The starting design is a 121-residue nanobody, modelled against a largely helical face of a PadR family transcriptional regulator from an unclassified Curtobacterium.

Target: MDAIQRVTRPTASVLETMLGHRQPMWGLRLAKETSLAPATVYSLLARLERAGVVASSWEEETERPGPRRRLYELTQDGAIVAAAAVRAYAAKGTRAPRAAGLAGRTQ

Starting binder: QVQLQESGGGLVQAGGSLRLSCAASGTIDFLISMGWYRQAPGKEREFVAAITLLGRTNYADSVKGRFTISRDNAKNTVYLQMNSLKPEDTAVYYCAVKILLPGRSERVVYWGQGTQVTVSS

Modelled complex:
């Protein structure tokens, strides 16, 4: 499995959401929870599935009529890669500017 | 392996403010989310607020508009600013952190020991 490259904020949001849930999720729920357009989420999931980070399966038999929903989850190796990618993305957003020289701010 | 240090509880009059903090330390590589739960005497523990690593927040309806959760990712610390406190906010407040274990896909939730918040009328 290749490492995920150039993690964008939409990708980081999807991965973070999936890391926080124990069960497979359908794409519309991911779109709602991340506040991303469904088309964006499905495009990200397709890329993540090709990279082996995400796998999909069909919803098990339900009492409700209609088609079964496609569910998405992180693969075992994908969860490790996803956590590293989200942490790296978050570190870029929290890095404090460095002052020149050795001193930090005083006052 | 993971230690949670809570602070900021106490006694305050209705309408007042308190700020809770909880710092997570130890062997934590992937801290996914941090949050607060509370438990009043004789009641079940209930969700208050949570914040993810990327800053997404969620609040119980009973505290929206009055409580604000924030985090400092560099310090692995979460804060709960509680404004406009009411007597019904009286409870033990528990810090909760969700962590992905290193080298595993397994998630674990750690709980703090709790800090008492008492709001008098």
């Amino acid at each position: 499995m290749d490492a995920i490259q150039r993690v964008t904020r939409p990708t980081a949001s999807v991965l973070e959401t999936m890391l926080g849930h124990r069960q497979p999720m359908w794409g519309l729920r991911l779109a709602k929870e991340t506040s991303l357009a469904p088309a964006t989420v499905y495009s990200l999931l397709a890329r993540l599935e090709r990279a082996g980070v995400v796998a999909s399966s069909w919803e098990e038999e339900t009492e409700r009529p209609g088609p079964r929903r496609r569910l998405y989850e992180l693969t075992q190796d994908g969860a490790i890669v996803a956590a590293a990618a989200v942490r790296a993305y978050a570190a870029k957003g929290t890095r404090a500017p460095r002052a020149a020289g050795l001193a930090g701010r005083t006052q | 392996q993971v230690q949670l240090q809570e602070s900021g509880g106490g006694l305050v009059q209705a309408g007042g403010s308190l700020r809770l903090s909880c710092a997570a330390s130890g062997t934590i590589d992937f801290l996914i989310s941090m949050g607060w739960y509370r438990q009043a005497p004789g009641k079940e523990r209930e969700f208050v607020a949570a914040i993810t690593l990327l800053g997404r927040t969620n609040y119980a309806d009973s505290v929206k508009g009055r409580f604000t959760i924030s985090r400092d990712n560099a310090k692995n610390t979460v804060y709960l600013q509680m404004n406009s406190l009411k007597p019904e906010d009286t409870a033990v407040y528990y810090c909760a952190v969700k962590i992905l274990l290193p080298g595993r896909s397994e998630r674990v939730v750690y709980w703090g020991q709790g800090t008492q918040v008492t709001v008098s009328s």

The structures are computer-generated, and binding effects are predicted from them rather than measured. Numbering runs sequentially along each chain, not by an antibody scheme.

In CDR2, the binder's T52 and the backbones of L53 and L54 hydrogen-bond to target E16, while L54 nestles among target A12, V86, Y89 and A90. In CDR1, the D29 backbone bonds to target R87, F30 lies against target A83, A84 and R87, and I32 meets target L19. CDR3 reaches target M18 to G20, Q76 and A79.

If K98->L is introduced into CDR3, binding is predicted to improve. The lysine hydrogen-bonds to the backbone of target G20, whereas leucine rests against that residue, suggesting that nonpolar contact serves well here. Binder D29 also gains a salt bridge with target R87, and binder F30 reaches target L19 and V86. This becomes the working design.

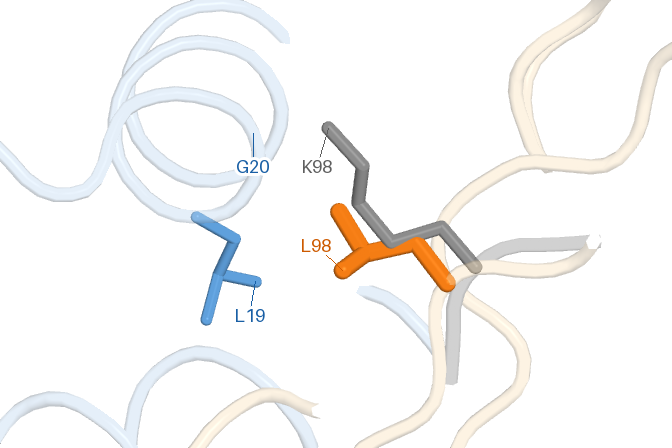
K98->L beside target L19 and G20, with the old side chain gray, the new one orange and target residues blue. The close-ups each come from a single predicted structure, whose polar contacts are dashed; the text follows the consensus of the predictions, so the two can differ.

Our model estimates that T52->R, in CDR2, greatly diminishes binding. Threonine both touches and hydrogen-bonds to target E16; with arginine, the binder cannot be placed reliably. The opposite charge looks attractive, but the long side chain probably does not fit. T52 stays.

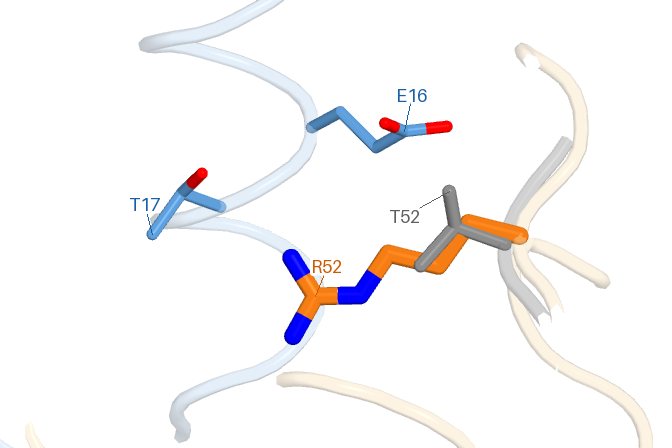
T52->R laid onto the earlier pose, near target E16 and T17.

Predicted affinity following S105->G and R107->N, both in CDR3, turns out higher. As the pose shifts, binder position 105 trades contact with target Q76 for a backbone hydrogen bond to target R22. The arginine bonds widely along target M18 to R22; the shorter asparagine bonds to target R22 and the L19 backbone. Removing a positive charge beside R22 may help, though neither replacement is tested alone. Both are carried forward.

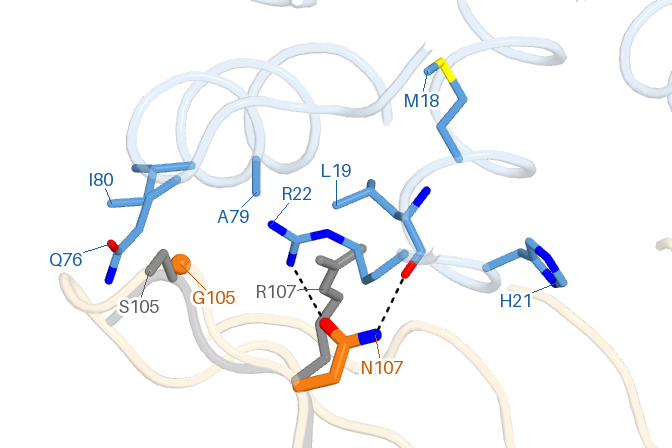
S105->G and R107->N with target residues including L19, R22 and Q76.

Carrying T52->G in CDR2 and E106->D in CDR3, the modelled complex appears far less stable than the working design, and no dependable pose emerges. Binder E106 only grazes target R22 and Q76, so losing the threonine's hold on target E16 is the likelier cause. Neither is kept.

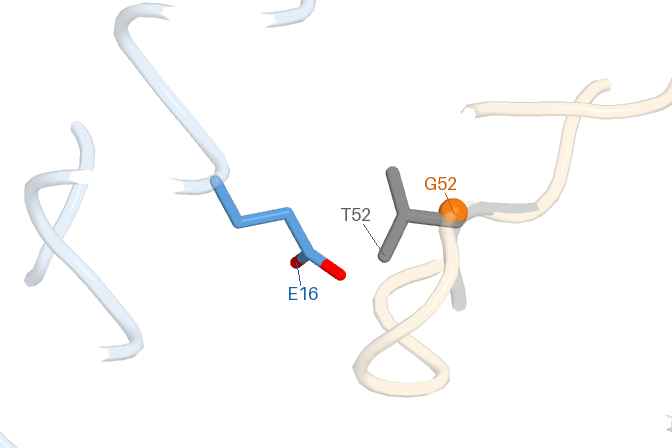
T52->G laid onto the earlier pose, beside target E16.

If I32->W in CDR1 and G105->P in CDR3 are introduced, binding is expected to weaken. The binder sits differently, and tryptophan loses isoleucine's contact with target L19. Proline touches target R22 but lacks glycine's backbone hydrogen bond to it. Either added bulk or a stiffer backbone could be responsible, and both replacements are dropped.

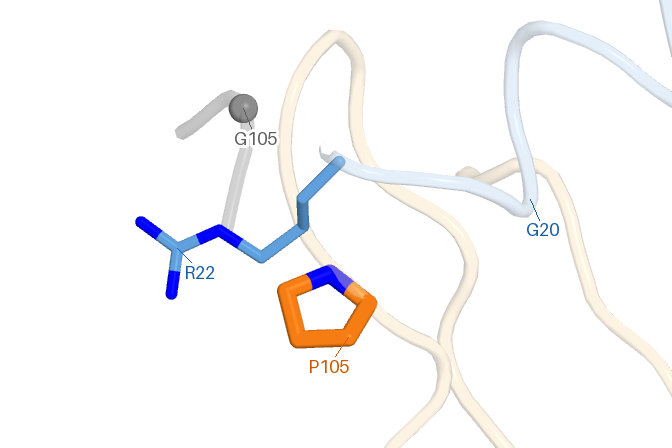
G105->P near target G20 and R22, with the old binder laid onto the new pose.

The model estimates that N58->K, in CDR2, boosts binding. Asparagine has no steady partner, while lysine, in a shifted pose, forms a salt bridge with target E33. Its length and charge seem to bring an unused acidic side chain within reach. K58 joins the working design.

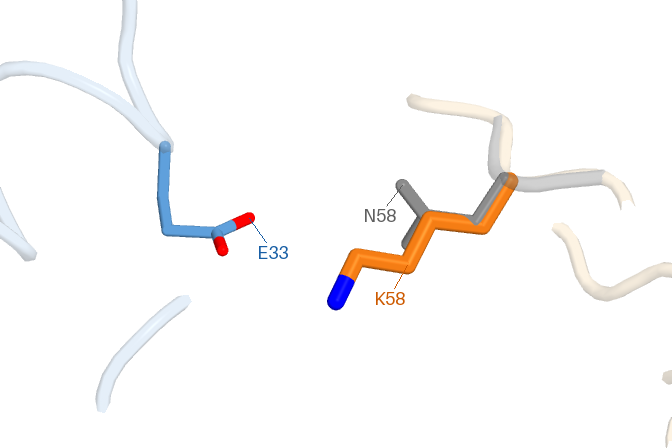
N58->K and target E33, with the old binder laid onto the new pose.

Computed affinity following L98->G, in CDR3, turns out much lower. By now leucine only brushes target G20, and glycine makes no lasting contact. The binder shifts and, despite new contacts elsewhere, its F30 leaves target L19, A83 and V86. Leucine may therefore help by supporting the binding loops, and it is retained.

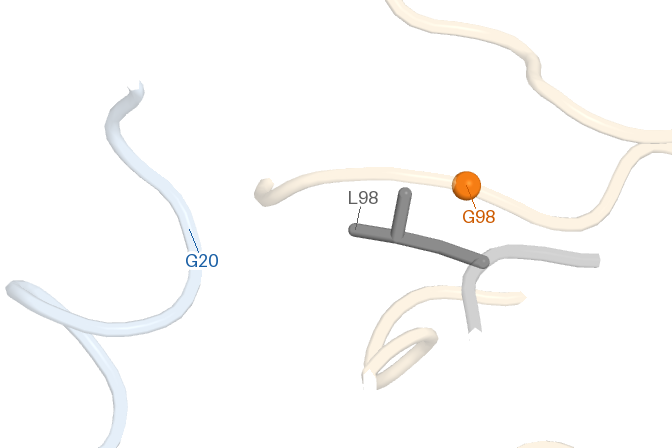
L98->G beside target G20.

With F30->L in CDR1 and R56->Y in CDR2, the predicted complex appears less stable. Leucine keeps target A83 and R87 but misses L19 and V86, which the larger ring reaches. Tyrosine exchanges arginine's bond to the target E33 backbone for bonds to target R9 and S13. The pose moves, and binder N107 loses target R22. New hydrogen bonds need not repay losses elsewhere; the pair is discarded.

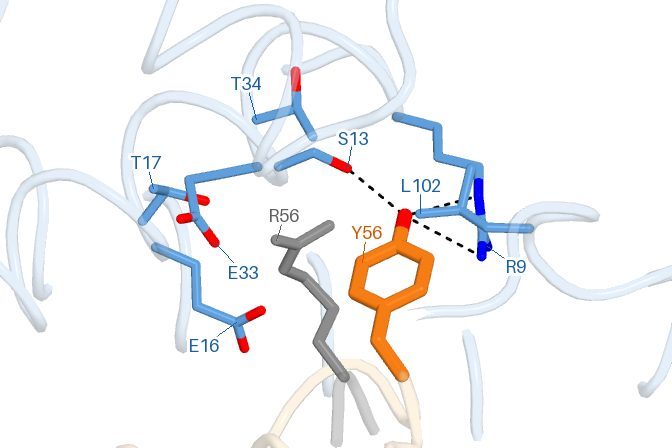
R56->Y among target residues including R9, S13 and E33.

If L54->K in CDR2 and L100->Y in CDR3 are introduced, predicted binding weakens sharply, leaving no trustworthy pose. Lysine would bring a charge into the mostly nonpolar patch of target A12, V86, Y89 and A90, and tyrosine might crowd target A79, where leucine rests. Either could explain the result, and both leucines stay.

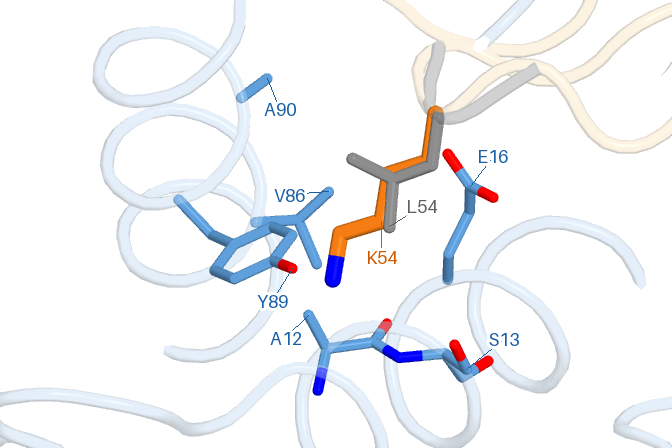
L54->K laid onto the earlier pose, near target A12, E16, V86, Y89 and A90.

Our model estimates that R56->M in CDR2 with G105->N in CDR3 leaves binding about unchanged. Methionine gives up the bond to the target E33 backbone and merely skims the surface, while asparagine maintains hydrogen bonding to target R22. Binder L54 gains a backbone bond to target R9 as binder L100 leaves target A79, so the changes may cancel. The working design stands.

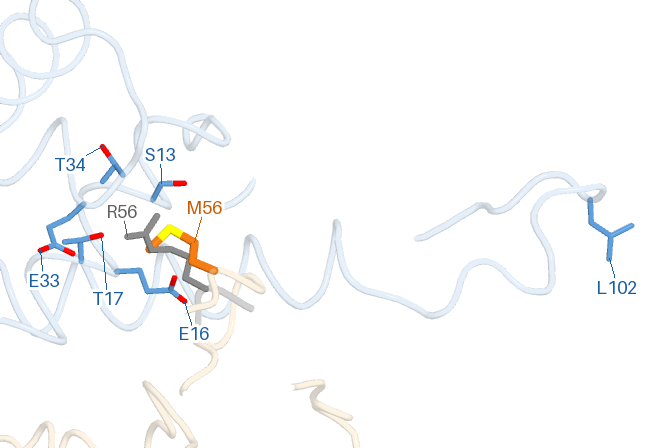
R56->M near target S13, E16, T17 and E33.

Predicted affinity following N107->Y, in CDR3, is far lower. Asparagine bonds to target R22 and the L19 backbone, whereas the tyrosine design finds no convincing placement. A large ring probably cannot reproduce that close polar fit, and N107 remains.

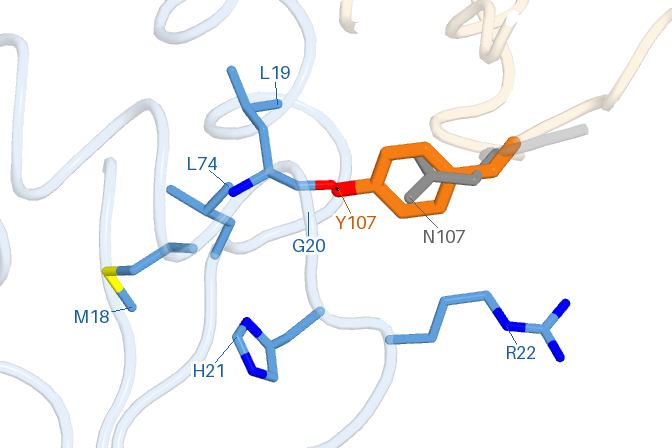
N107->Y beside target M18 through R22 and L74.

Carrying L53->R and G55->E in CDR2, the modelled complex appears much less stable, and its pose is uncertain. Binder L53 touches target A90 and bonds through its backbone to target E16; binder G55 has no regular partner. Long, charged side chains may distort this loop, as may the loss of glycine's flexibility. Neither is adopted.

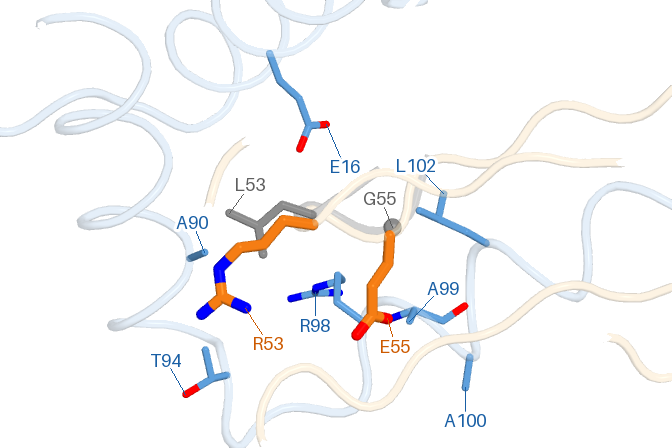
L53->R and G55->E laid onto the earlier pose, with target residues including E16 and A90.

If T52->H in CDR2 and E106->L in CDR3 are introduced, binding is expected to fall steeply. Again the binder cannot be positioned reliably. Its E106 lies at the fringe, by target R22 and Q76, so suspicion falls on position 52: a small side chain with a hydroxyl seems to suit target E16 better than arginine, glycine or histidine. The pair is set aside.

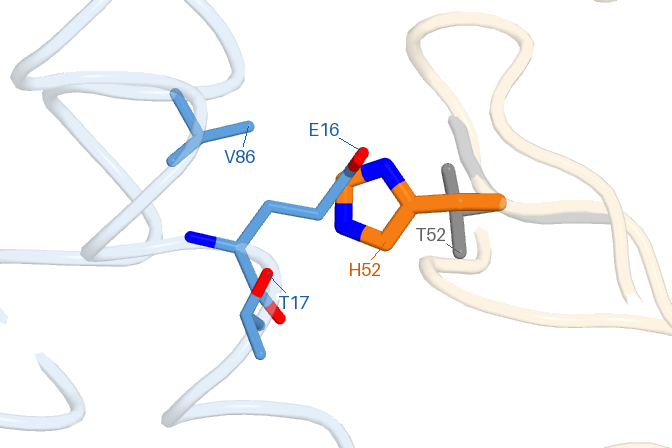
T52->H laid onto the earlier pose, near target E16, T17 and V86.

The model estimates that G103->R, in CDR3, hardly changes binding. Glycine only just meets target I80 and arginine finds no steady partner, so there is apparently little to lose or gain. G103 is retained.

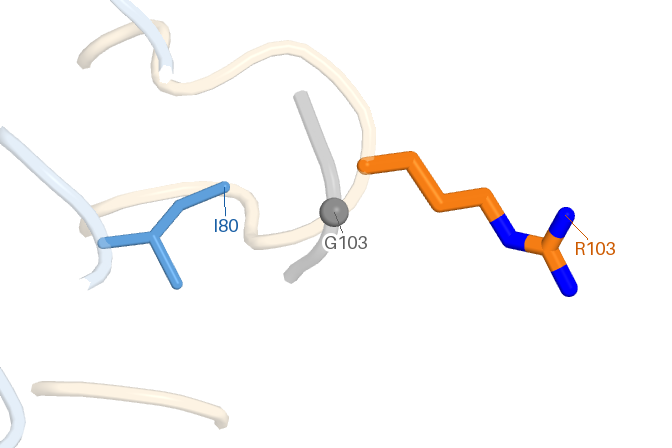
G103->R near target I80.

Computed affinity following T57->I, in CDR2, turns out essentially unchanged. A glancing contact with target L102 disappears, as does the bond from binder R56 to the target E33 backbone, suggesting that neither is crucial. The replacement is not carried forward.

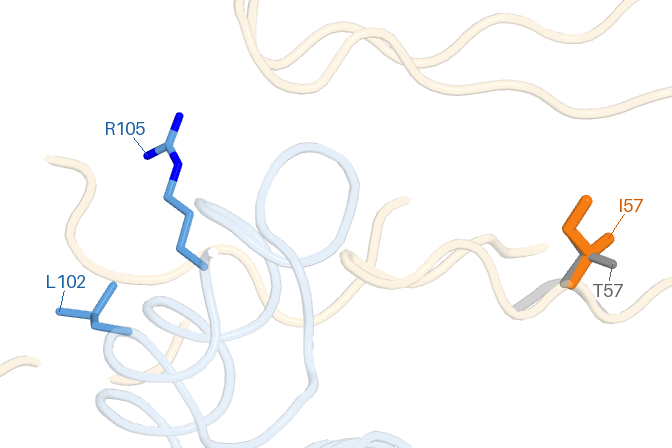
T57->I near target L102 and R105.

Carrying L31->I in CDR1 and P102->L in CDR3, the predicted complex appears more stable than the working design. Neither residue at binder position 31 engages the target steadily, nor does the proline, and the new leucine only grazes target I80 and A83. The pose shifts, and binder F30 loses target L19. These contacts do not explain the gain. Both replacements are kept.

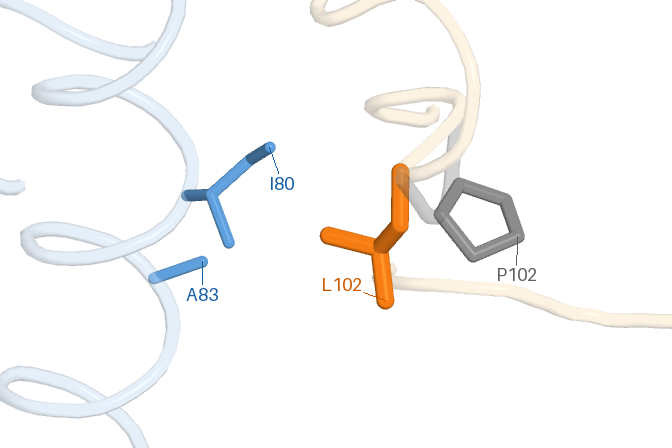
P102->L near target I80 and A83.

This last design is the best overall, predicted to bind far better than the start. It carries L31->I, N58->K, K98->L, P102->L, S105->G and R107->N.

Final binder: QVQLQESGGGLVQAGGSLRLSCAASGTIDFIISMGWYRQAPGKEREFVAAITLLGRTKYADSVKGRFTISRDNAKNTVYLQMNSLKPEDTAVYYCAVLILLLGRGENVVYWGQGTQVTVSS

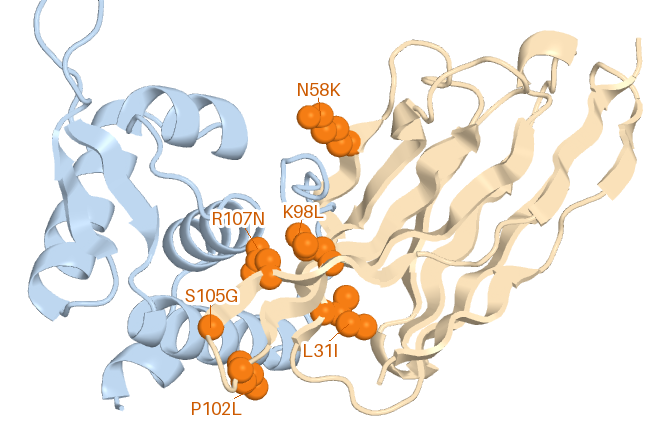
The final complex, with the target pale blue, the binder pale orange and side chains that differ from the start as orange spheres.

For this target, the predictions favor a CDR2 built around target E16: a small hydrogen-bonding threonine at binder position 52, followed by leucines at 53 and 54 that bond through their backbones and cover the surface around target A90. Hydrophobic binder F30, I32 and L100 extend the interface over target A83, V86, L19 and A79. Near target R22, the favored combination is glycine at binder position 105 with a compact, neutral asparagine at 107.

The predictions also favor binder I31 with L102, leucine at 98, and lysine at 58, although its salt bridge to target E33 is not among the final design's steady contacts. They argue against arginine at binder position 52, glycine at 98 and tyrosine at 107. Less certainly, because the evidence comes from paired replacements, they discourage other departures from T52, charges at 53 to 55, a smaller side chain at 30 and a bulkier one at 32.